Biochemist: The target is a thioredoxin domain-containing protein from candidate division MSBL1, and the binder is a nanobody.

Target sequence: MDDTVELNDKNFVEEVLEHDGPVFVDFWGSWCTACQQMEPVVTELEKKYDGEEIKIGHLNIDKNPQISSKYEIEETPTHILFENGEVVERQMGAMAKRQLEKMFQKVLDG

Starting nanobody: QVQLQESGGGLVQAGGSLRLSCAASGTTSDILAMGWYRQAPGKERELVASISSDGNTKYADSVKGRFTISRDNAKNTVYLQMNSLKPEDTAVYYCAVHRRSEYYPGSYKIYWGQGTQVTVSS

How do they fit together?

Structural biologist: Every structure and outcome here is predicted, with no binding measurements behind it. I number each chain sequentially, without an antibody scheme. The nanobody's Ala33, Ser50, His98 and Tyr108 gather around the target's exposed loop residue Trp31. CDR3 also reaches the target's Thr33, Ala34, Glu75, Thr76 and Met92, while framework residues Tyr37 and Arg45 meet its helical Asp62 and Pro65.

Biochemist: What does His98→Leu/Tyr108→Asp do in the nanobody's CDR3?

Structural biologist: Both original residues touch the target's Trp31 and hydrogen-bond to Asp62, and Tyr108 also contacts Gly29, Ser30 and Cys32. The candidate ranks better and becomes the working design. Leu98 keeps only Trp31, while Asp108 bonds to the backbones of Thr33 and Thr76. Leucine may suit the indole ring, but this pair alone cannot apportion credit.

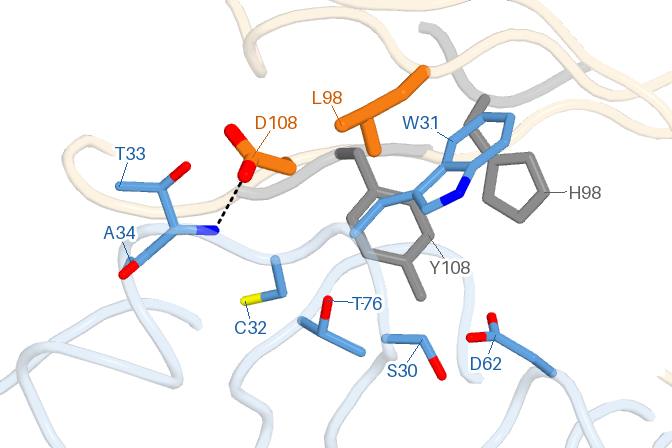
His98→Leu/Tyr108→Asp near Trp31, Asp62 and Thr76, with old side chains gray, new ones orange and target residues blue. Here and below, any dashes link polar atoms that lie close in one sampled model; a bond that most other predictions lack is treated as absent in the text.

Biochemist: And reversing one half, Asp108→Tyr?

Structural biologist: That replaces the aspartate bonded to the target's Thr33 and Thr76. The ranking hardly moves, so Asp108 stays. Tyrosine lies against Cys32 and Thr33 and keeps the main-chain bond to Thr76. This points to Leu98 as the source of the earlier gain.

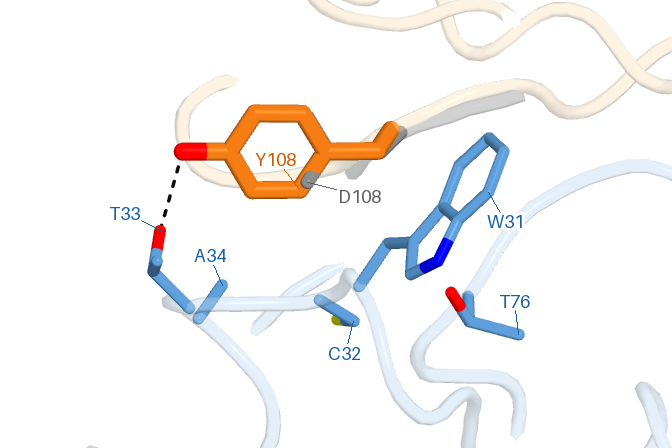
Asp108→Tyr beside the target's Cys32, Thr33 and Thr76.

Biochemist: What about Met34→Leu in CDR1?

Structural biologist: Met34 only grazes the target's Trp31. No real change is expected, and methionine stays. Leucine is just as peripheral, probably leaving the interface little to notice.

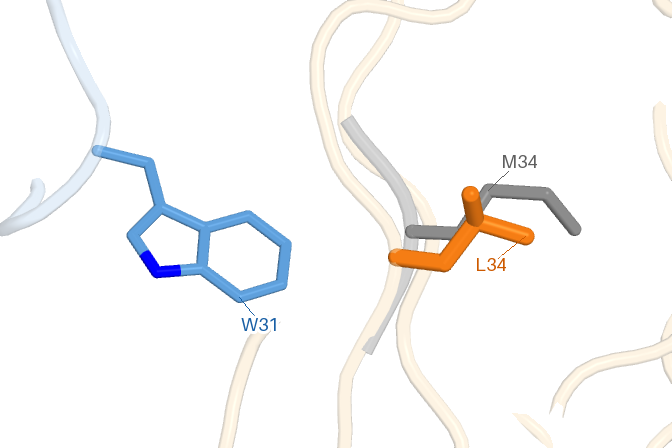
Met34→Leu near the target's Trp31.

Biochemist: How does Ser107→Gly/Ile110→Asn fare?

Structural biologist: In CDR3, Ser107 hydrogen-bonds to the target's Glu75, and Ile110 rests against Trp31. Together the mutations are expected to hurt. Gly107 makes only faint contacts, while Asn110 touches Ile61 and bonds to Thr76 and the Glu74 backbone. Those bonds may not repay the lost hydrophobic bulk, though either mutation could be responsible.

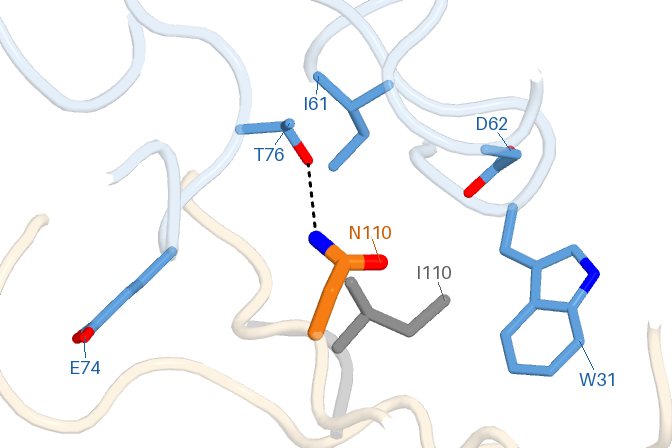
Ile110→Asn among the target's Trp31, Ile61, Glu74 and Thr76.

Biochemist: And Ala33→Arg/Ser107→Tyr?

Structural biologist: Ala33, in CDR1, sits against the target's Trp31, and Ser107 has its bond to Glu75. This candidate ranks far worse, and no reliable binding arrangement emerges. Both replacements are much larger, so crowding is plausible at either site.

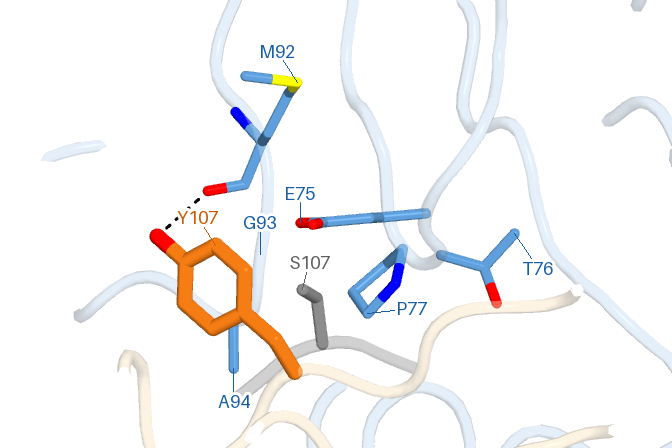
Ser107→Tyr near the target's Glu75, Thr76 and Pro77.

Biochemist: What happens with Leu98→Met?

Structural biologist: Leu98 leans on the target's Trp31. The two rank about level, so leucine stays. Methionine makes the same contact, suggesting that either nonpolar chain can cover the ring.

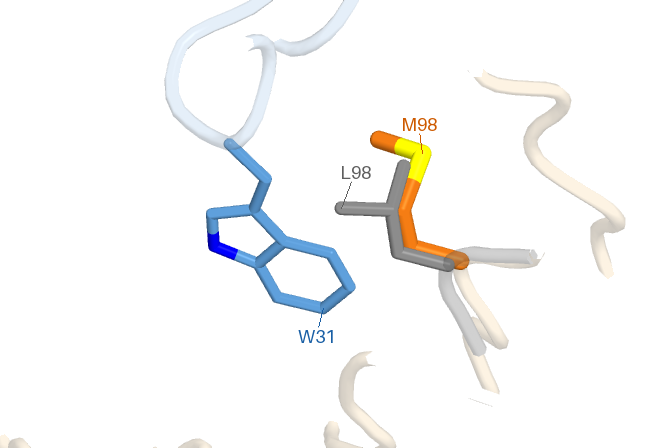
Leu98→Met against the target's Trp31.

Biochemist: Ala96→Gly, at the base of CDR3?

Structural biologist: In the working design, that methyl group touches the target's Trp31. Removing it ranks worse and leaves the complex's geometry uncertain. Glycine may both leave a gap and loosen the base of the loop.

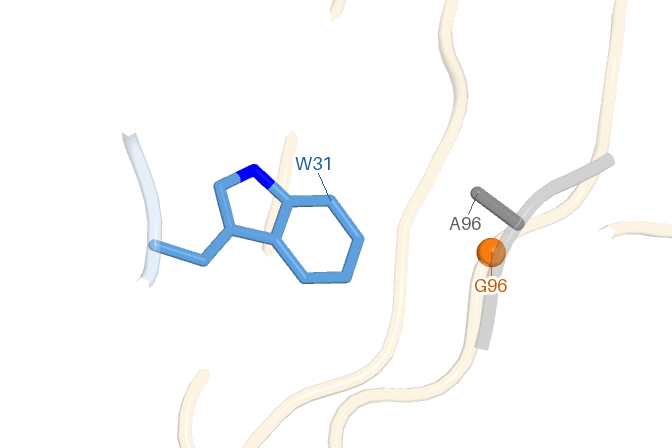
Ala96→Gly near the target's Trp31.

Biochemist: And its neighbor, Val97→Pro?

Structural biologist: Val97 just brushes the target's Trp31. The mutation is expected to hurt badly, with no dependable placement of the nanobody. So faint a contact cannot explain that. More likely, proline's ring and missing amide hydrogen disrupt the strand leading into CDR3.

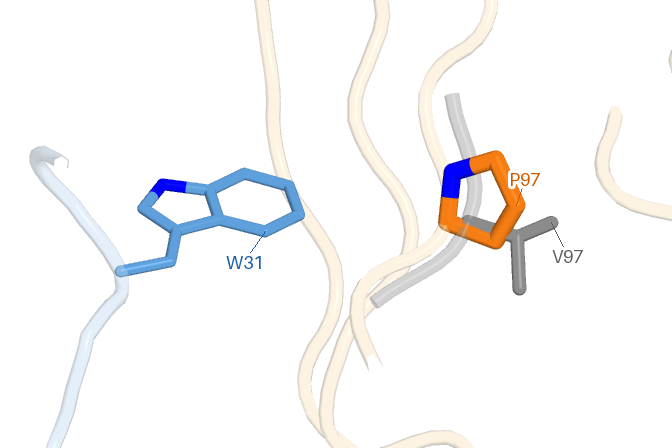
Val97→Pro near the target's Trp31.

Biochemist: What does Ser101→Leu do?

Structural biologist: This CDR3 serine hydrogen-bonds to the target's Glu75. The candidate ranks worse. Leucine still touches Glu75 but cannot bond to it, and the nanobody's Lys109 loses its contact there. The carboxylate probably prefers a polar partner.

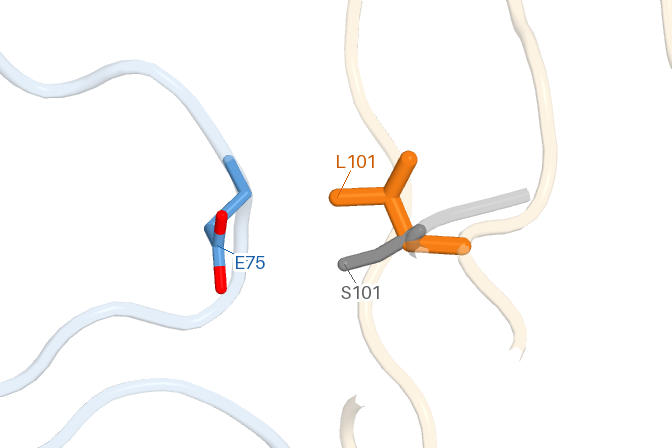
Ser101→Leu beside the target's Glu75.

Biochemist: How about Gly35→Phe/Leu98→Tyr?

Structural biologist: Gly35, in CDR1, scarcely reaches the target's Trp31, while Leu98 lies against it. The pair is expected to hurt. Both new rings contact Trp31, and Tyr98 also touches Cys32 and bonds to Asp62, but the nanobody's Tyr37 and Ala96 lose Trp31. The added bulk may displace them, though I cannot single out either ring.

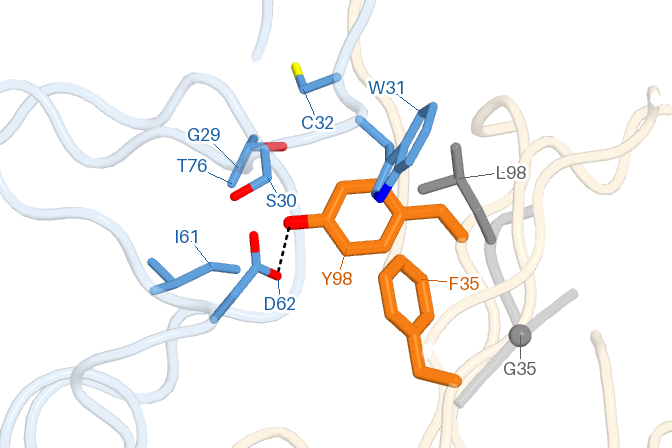
Gly35→Phe/Leu98→Tyr around the target's Trp31, Cys32 and Asp62.

Biochemist: And Ser107→Asp alone?

Structural biologist: Again the serine's partner is the target's Glu75. This ranks much worse, and the prediction settles on no trustworthy complex. A negative charge beside Glu75 is probably repelled, and the space may also be tight.

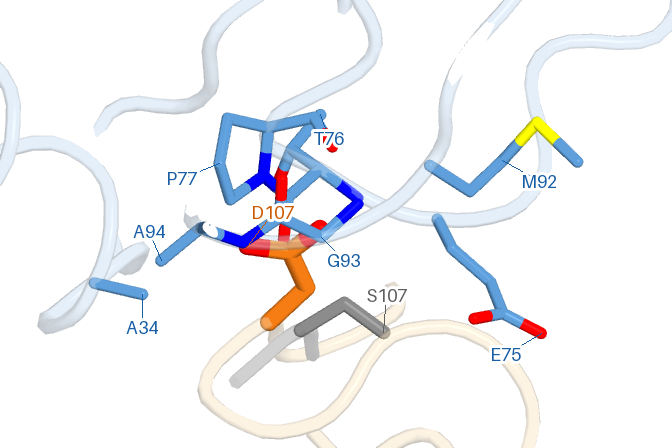
Ser107→Asp, laid onto the earlier design's pose, near the target's Glu75, Thr76 and Pro77.

Biochemist: What about Asp108→Val?

Structural biologist: Asp108 bonds to the backbones of the target's Thr33 and Thr76. Valine ranks far better, and this becomes the working design. It keeps the main-chain bond to Thr76 and nestles against Trp31 and Cys32. A compact nonpolar group seems to fit here better than charged aspartate or bulky tyrosine. The surroundings shift too: the nanobody's Ser52 meets Trp31 as Tyr37, Ser50 and Ala96 leave it, and Arg45 gains a bond to the target's Ile61 backbone.

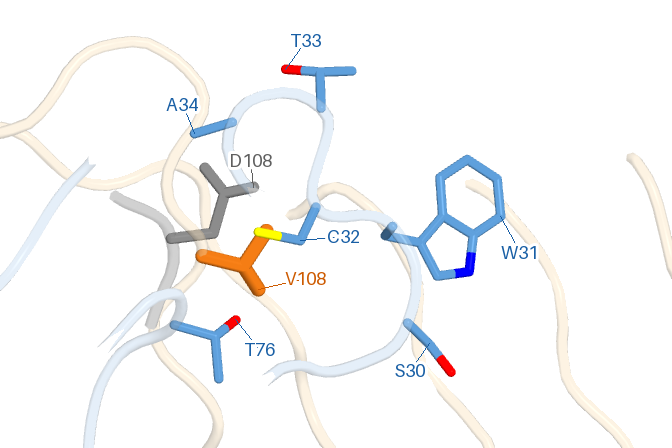
Asp108→Val beside the target's Trp31, Cys32 and Thr76.

Biochemist: On that background, what does Ser107→Gly do?

Structural biologist: Ser107 now hydrogen-bonds to the target's Thr76 backbone. The effect is expected to be neutral, and serine stays. Glycine only skims Ala34, Thr76 and Pro77, so smallness may matter more than the hydroxyl. That casts suspicion on Asn110 in the earlier pair, although the background differs.

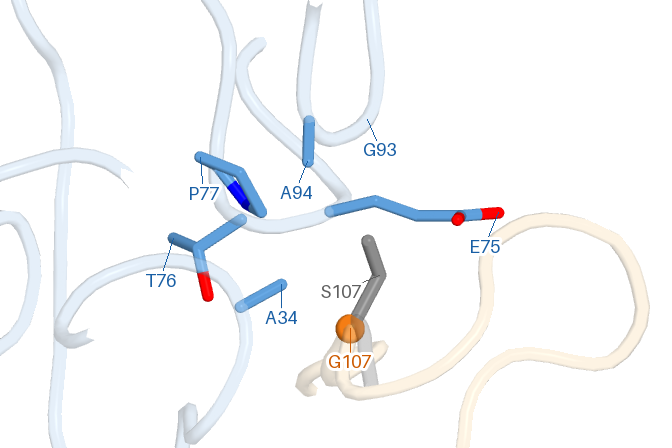
Ser107→Gly near the target's Ala34, Thr76 and Pro77.

Biochemist: And Pro105→Phe/Val108→Tyr?

Structural biologist: Pro105, in CDR3, lightly touches the target's Ala34, while Val108 contacts Trp31, Cys32 and Thr76. The candidate ranks far worse. Phe105 gains a main-chain bond to Ala94. Tyr108 keeps Cys32 and Thr76 but trades Trp31 for Ala34. Losing valine's fit, proline's stiffness or both could account for the drop.

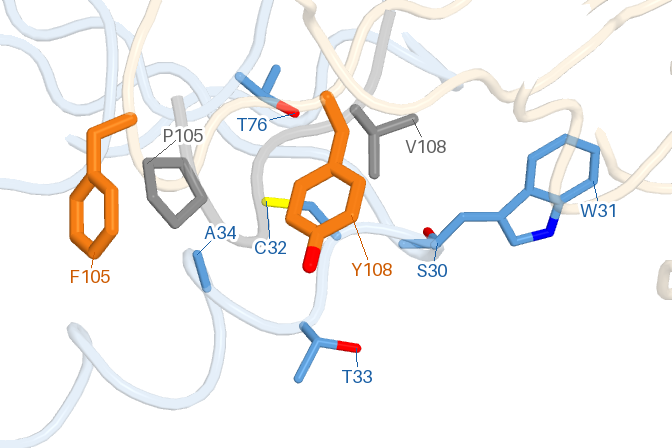
Pro105→Phe/Val108→Tyr near the target's Trp31, Cys32 and Ala34.

Biochemist: What about Pro105→Gly by itself?

Structural biologist: The proline has only that marginal contact with the target's Ala34. Replacing it is expected to hurt greatly. Glycine also stays at the margin, but neighboring Gly106 loses its backbone bonds to the target's Thr33. I infer that proline holds the loop in the shape those bonds need.

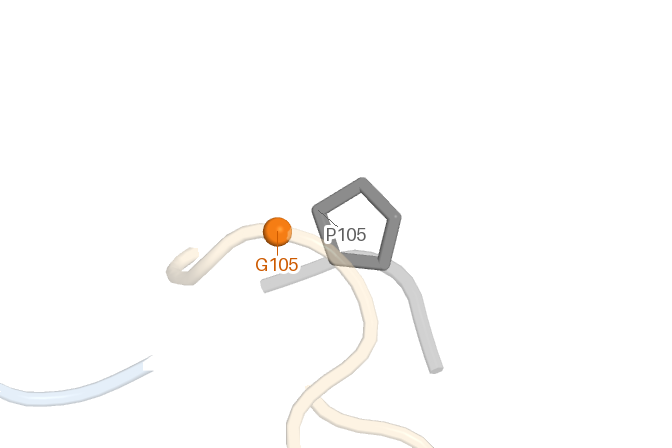
Pro105→Gly, with no target residue close enough to be drawn.

Biochemist: How does Tyr104→Phe compare?

Structural biologist: This CDR3 ring lies across the target's Glu75, Gly93 and strand residue Met92. The ranking is essentially unchanged, so tyrosine stays. Phenylalanine covers the same residues, suggesting that the hydroxyl adds little.

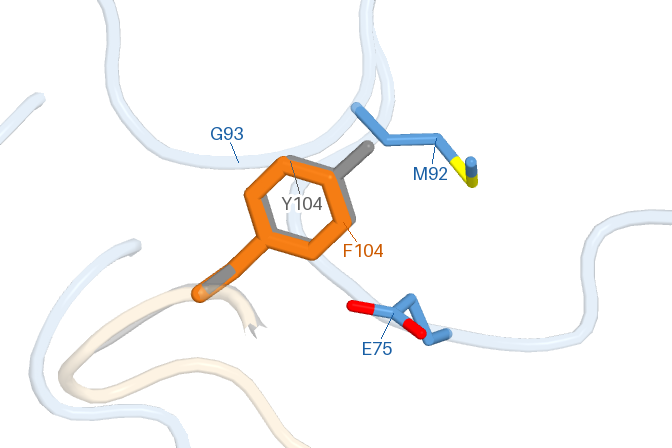
Tyr104→Phe against the target's Glu75, Met92 and Gly93.

Biochemist: And Ile110→Thr?

Structural biologist: Here Ile110 forms a main-chain bond with the target's Glu74. Threonine ranks worse. That bond survives, but the nanobody's Val108 loses contact with Trp31. Isoleucine's larger nonpolar side chain may support the local packing, which would also fit the asparagine result.

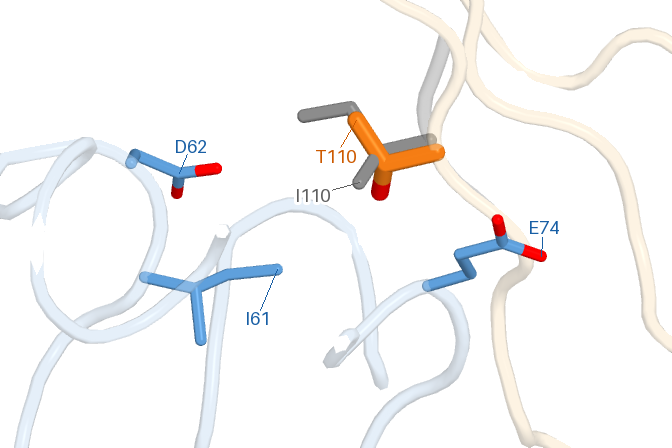
Ile110→Thr near the target's Ile61, Asp62 and Glu74.

Biochemist: What does Leu98→Tyr do without Phe35?

Structural biologist: Leu98 currently touches the target's Ser30 and Trp31. The mutation is expected to help and joins the working design. Tyrosine keeps both contacts and reaches Asp62 with a hydrogen bond. It seems to combine a broad surface for Trp31 with a polar tip, at a reach the original histidine lacks. Phe35 may therefore explain the earlier pair's loss, though position 108 has also changed.

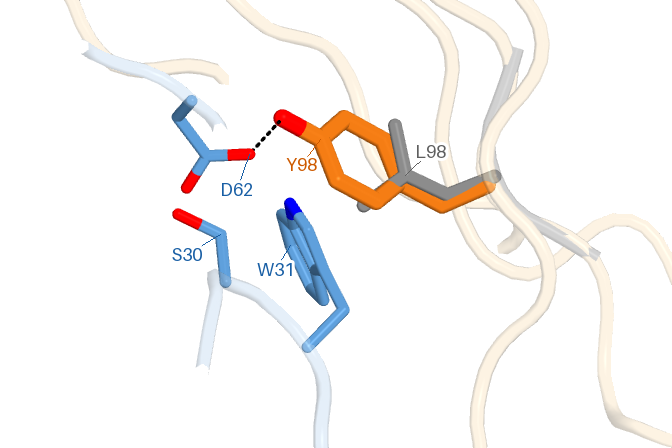
Leu98→Tyr beside the target's Ser30, Trp31 and Asp62.

Biochemist: With Tyr98 in place, what about Tyr104→Phe?

Structural biologist: Tyr104 still covers the target's Glu75, Met92 and Gly93. The candidate ranks about the same, and tyrosine is kept. Phenylalanine reproduces those contacts, again suggesting that the ring does the work.

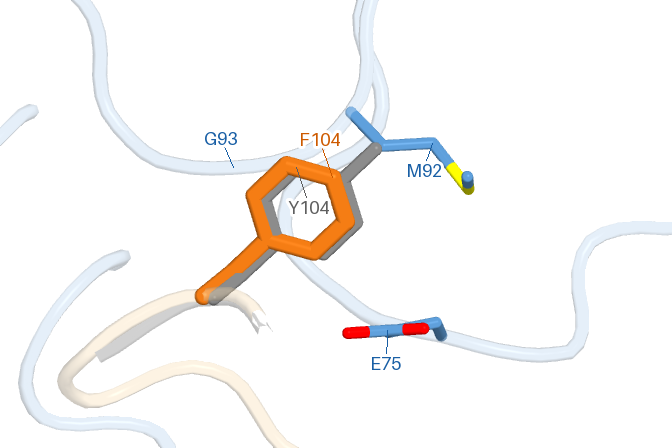
Tyr104→Phe beside the target's Glu75, Met92 and Gly93.

Biochemist: Which design comes out best overall?

Structural biologist: The one carrying His98→Tyr/Tyr108→Val. It ranks far better than the start, and its interface is predicted with confidence.

Final nanobody: QVQLQESGGGLVQAGGSLRLSCAASGTTSDILAMGWYRQAPGKERELVASISSDGNTKYADSVKGRFTISRDNAKNTVYLQMNSLKPEDTAVYYCAVYRRSEYYPGSVKIYWGQGTQVTVSS

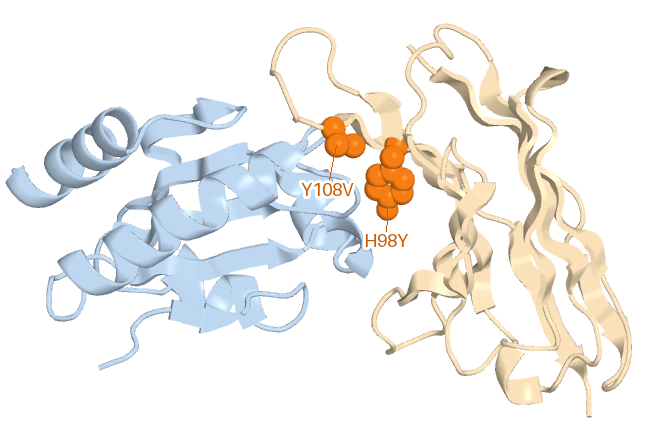
The whole final complex, with the target pale blue, the nanobody pale orange and side chains that differ from the start as orange spheres.

Biochemist: So what does this target want from a binder?

Structural biologist: The predictions favor close, uncrowded packing around the target's Trp31 and Cys32. On the nanobody, that means compact, nonpolar valine at 108 and tyrosine at 98, which covers Trp31 and bonds to Asp62. They also favor a small hydrogen-bonding residue at 101 for the target's Glu75, hydrophobic isoleucine at 110 near Ile61, and serine or glycine at 107. Either tyrosine or phenylalanine serves at 104, over Met92.

Backbone bonds from the nanobody's Gly106, Val108 and Ile110 to the target's Thr33, Ala34, Thr76 and Glu74 appear to anchor CDR3, with Pro105 probably setting its shape. Framework Tyr37 and Arg45 add contacts around the target's Asp62.

The predictions disfavor negative charge at 107, proline at 97, glycine at 96 or 105, and smaller polar residues at 110. Bulky residues at 33, 35 or 107 are also suspect, though they appear only in paired mutations.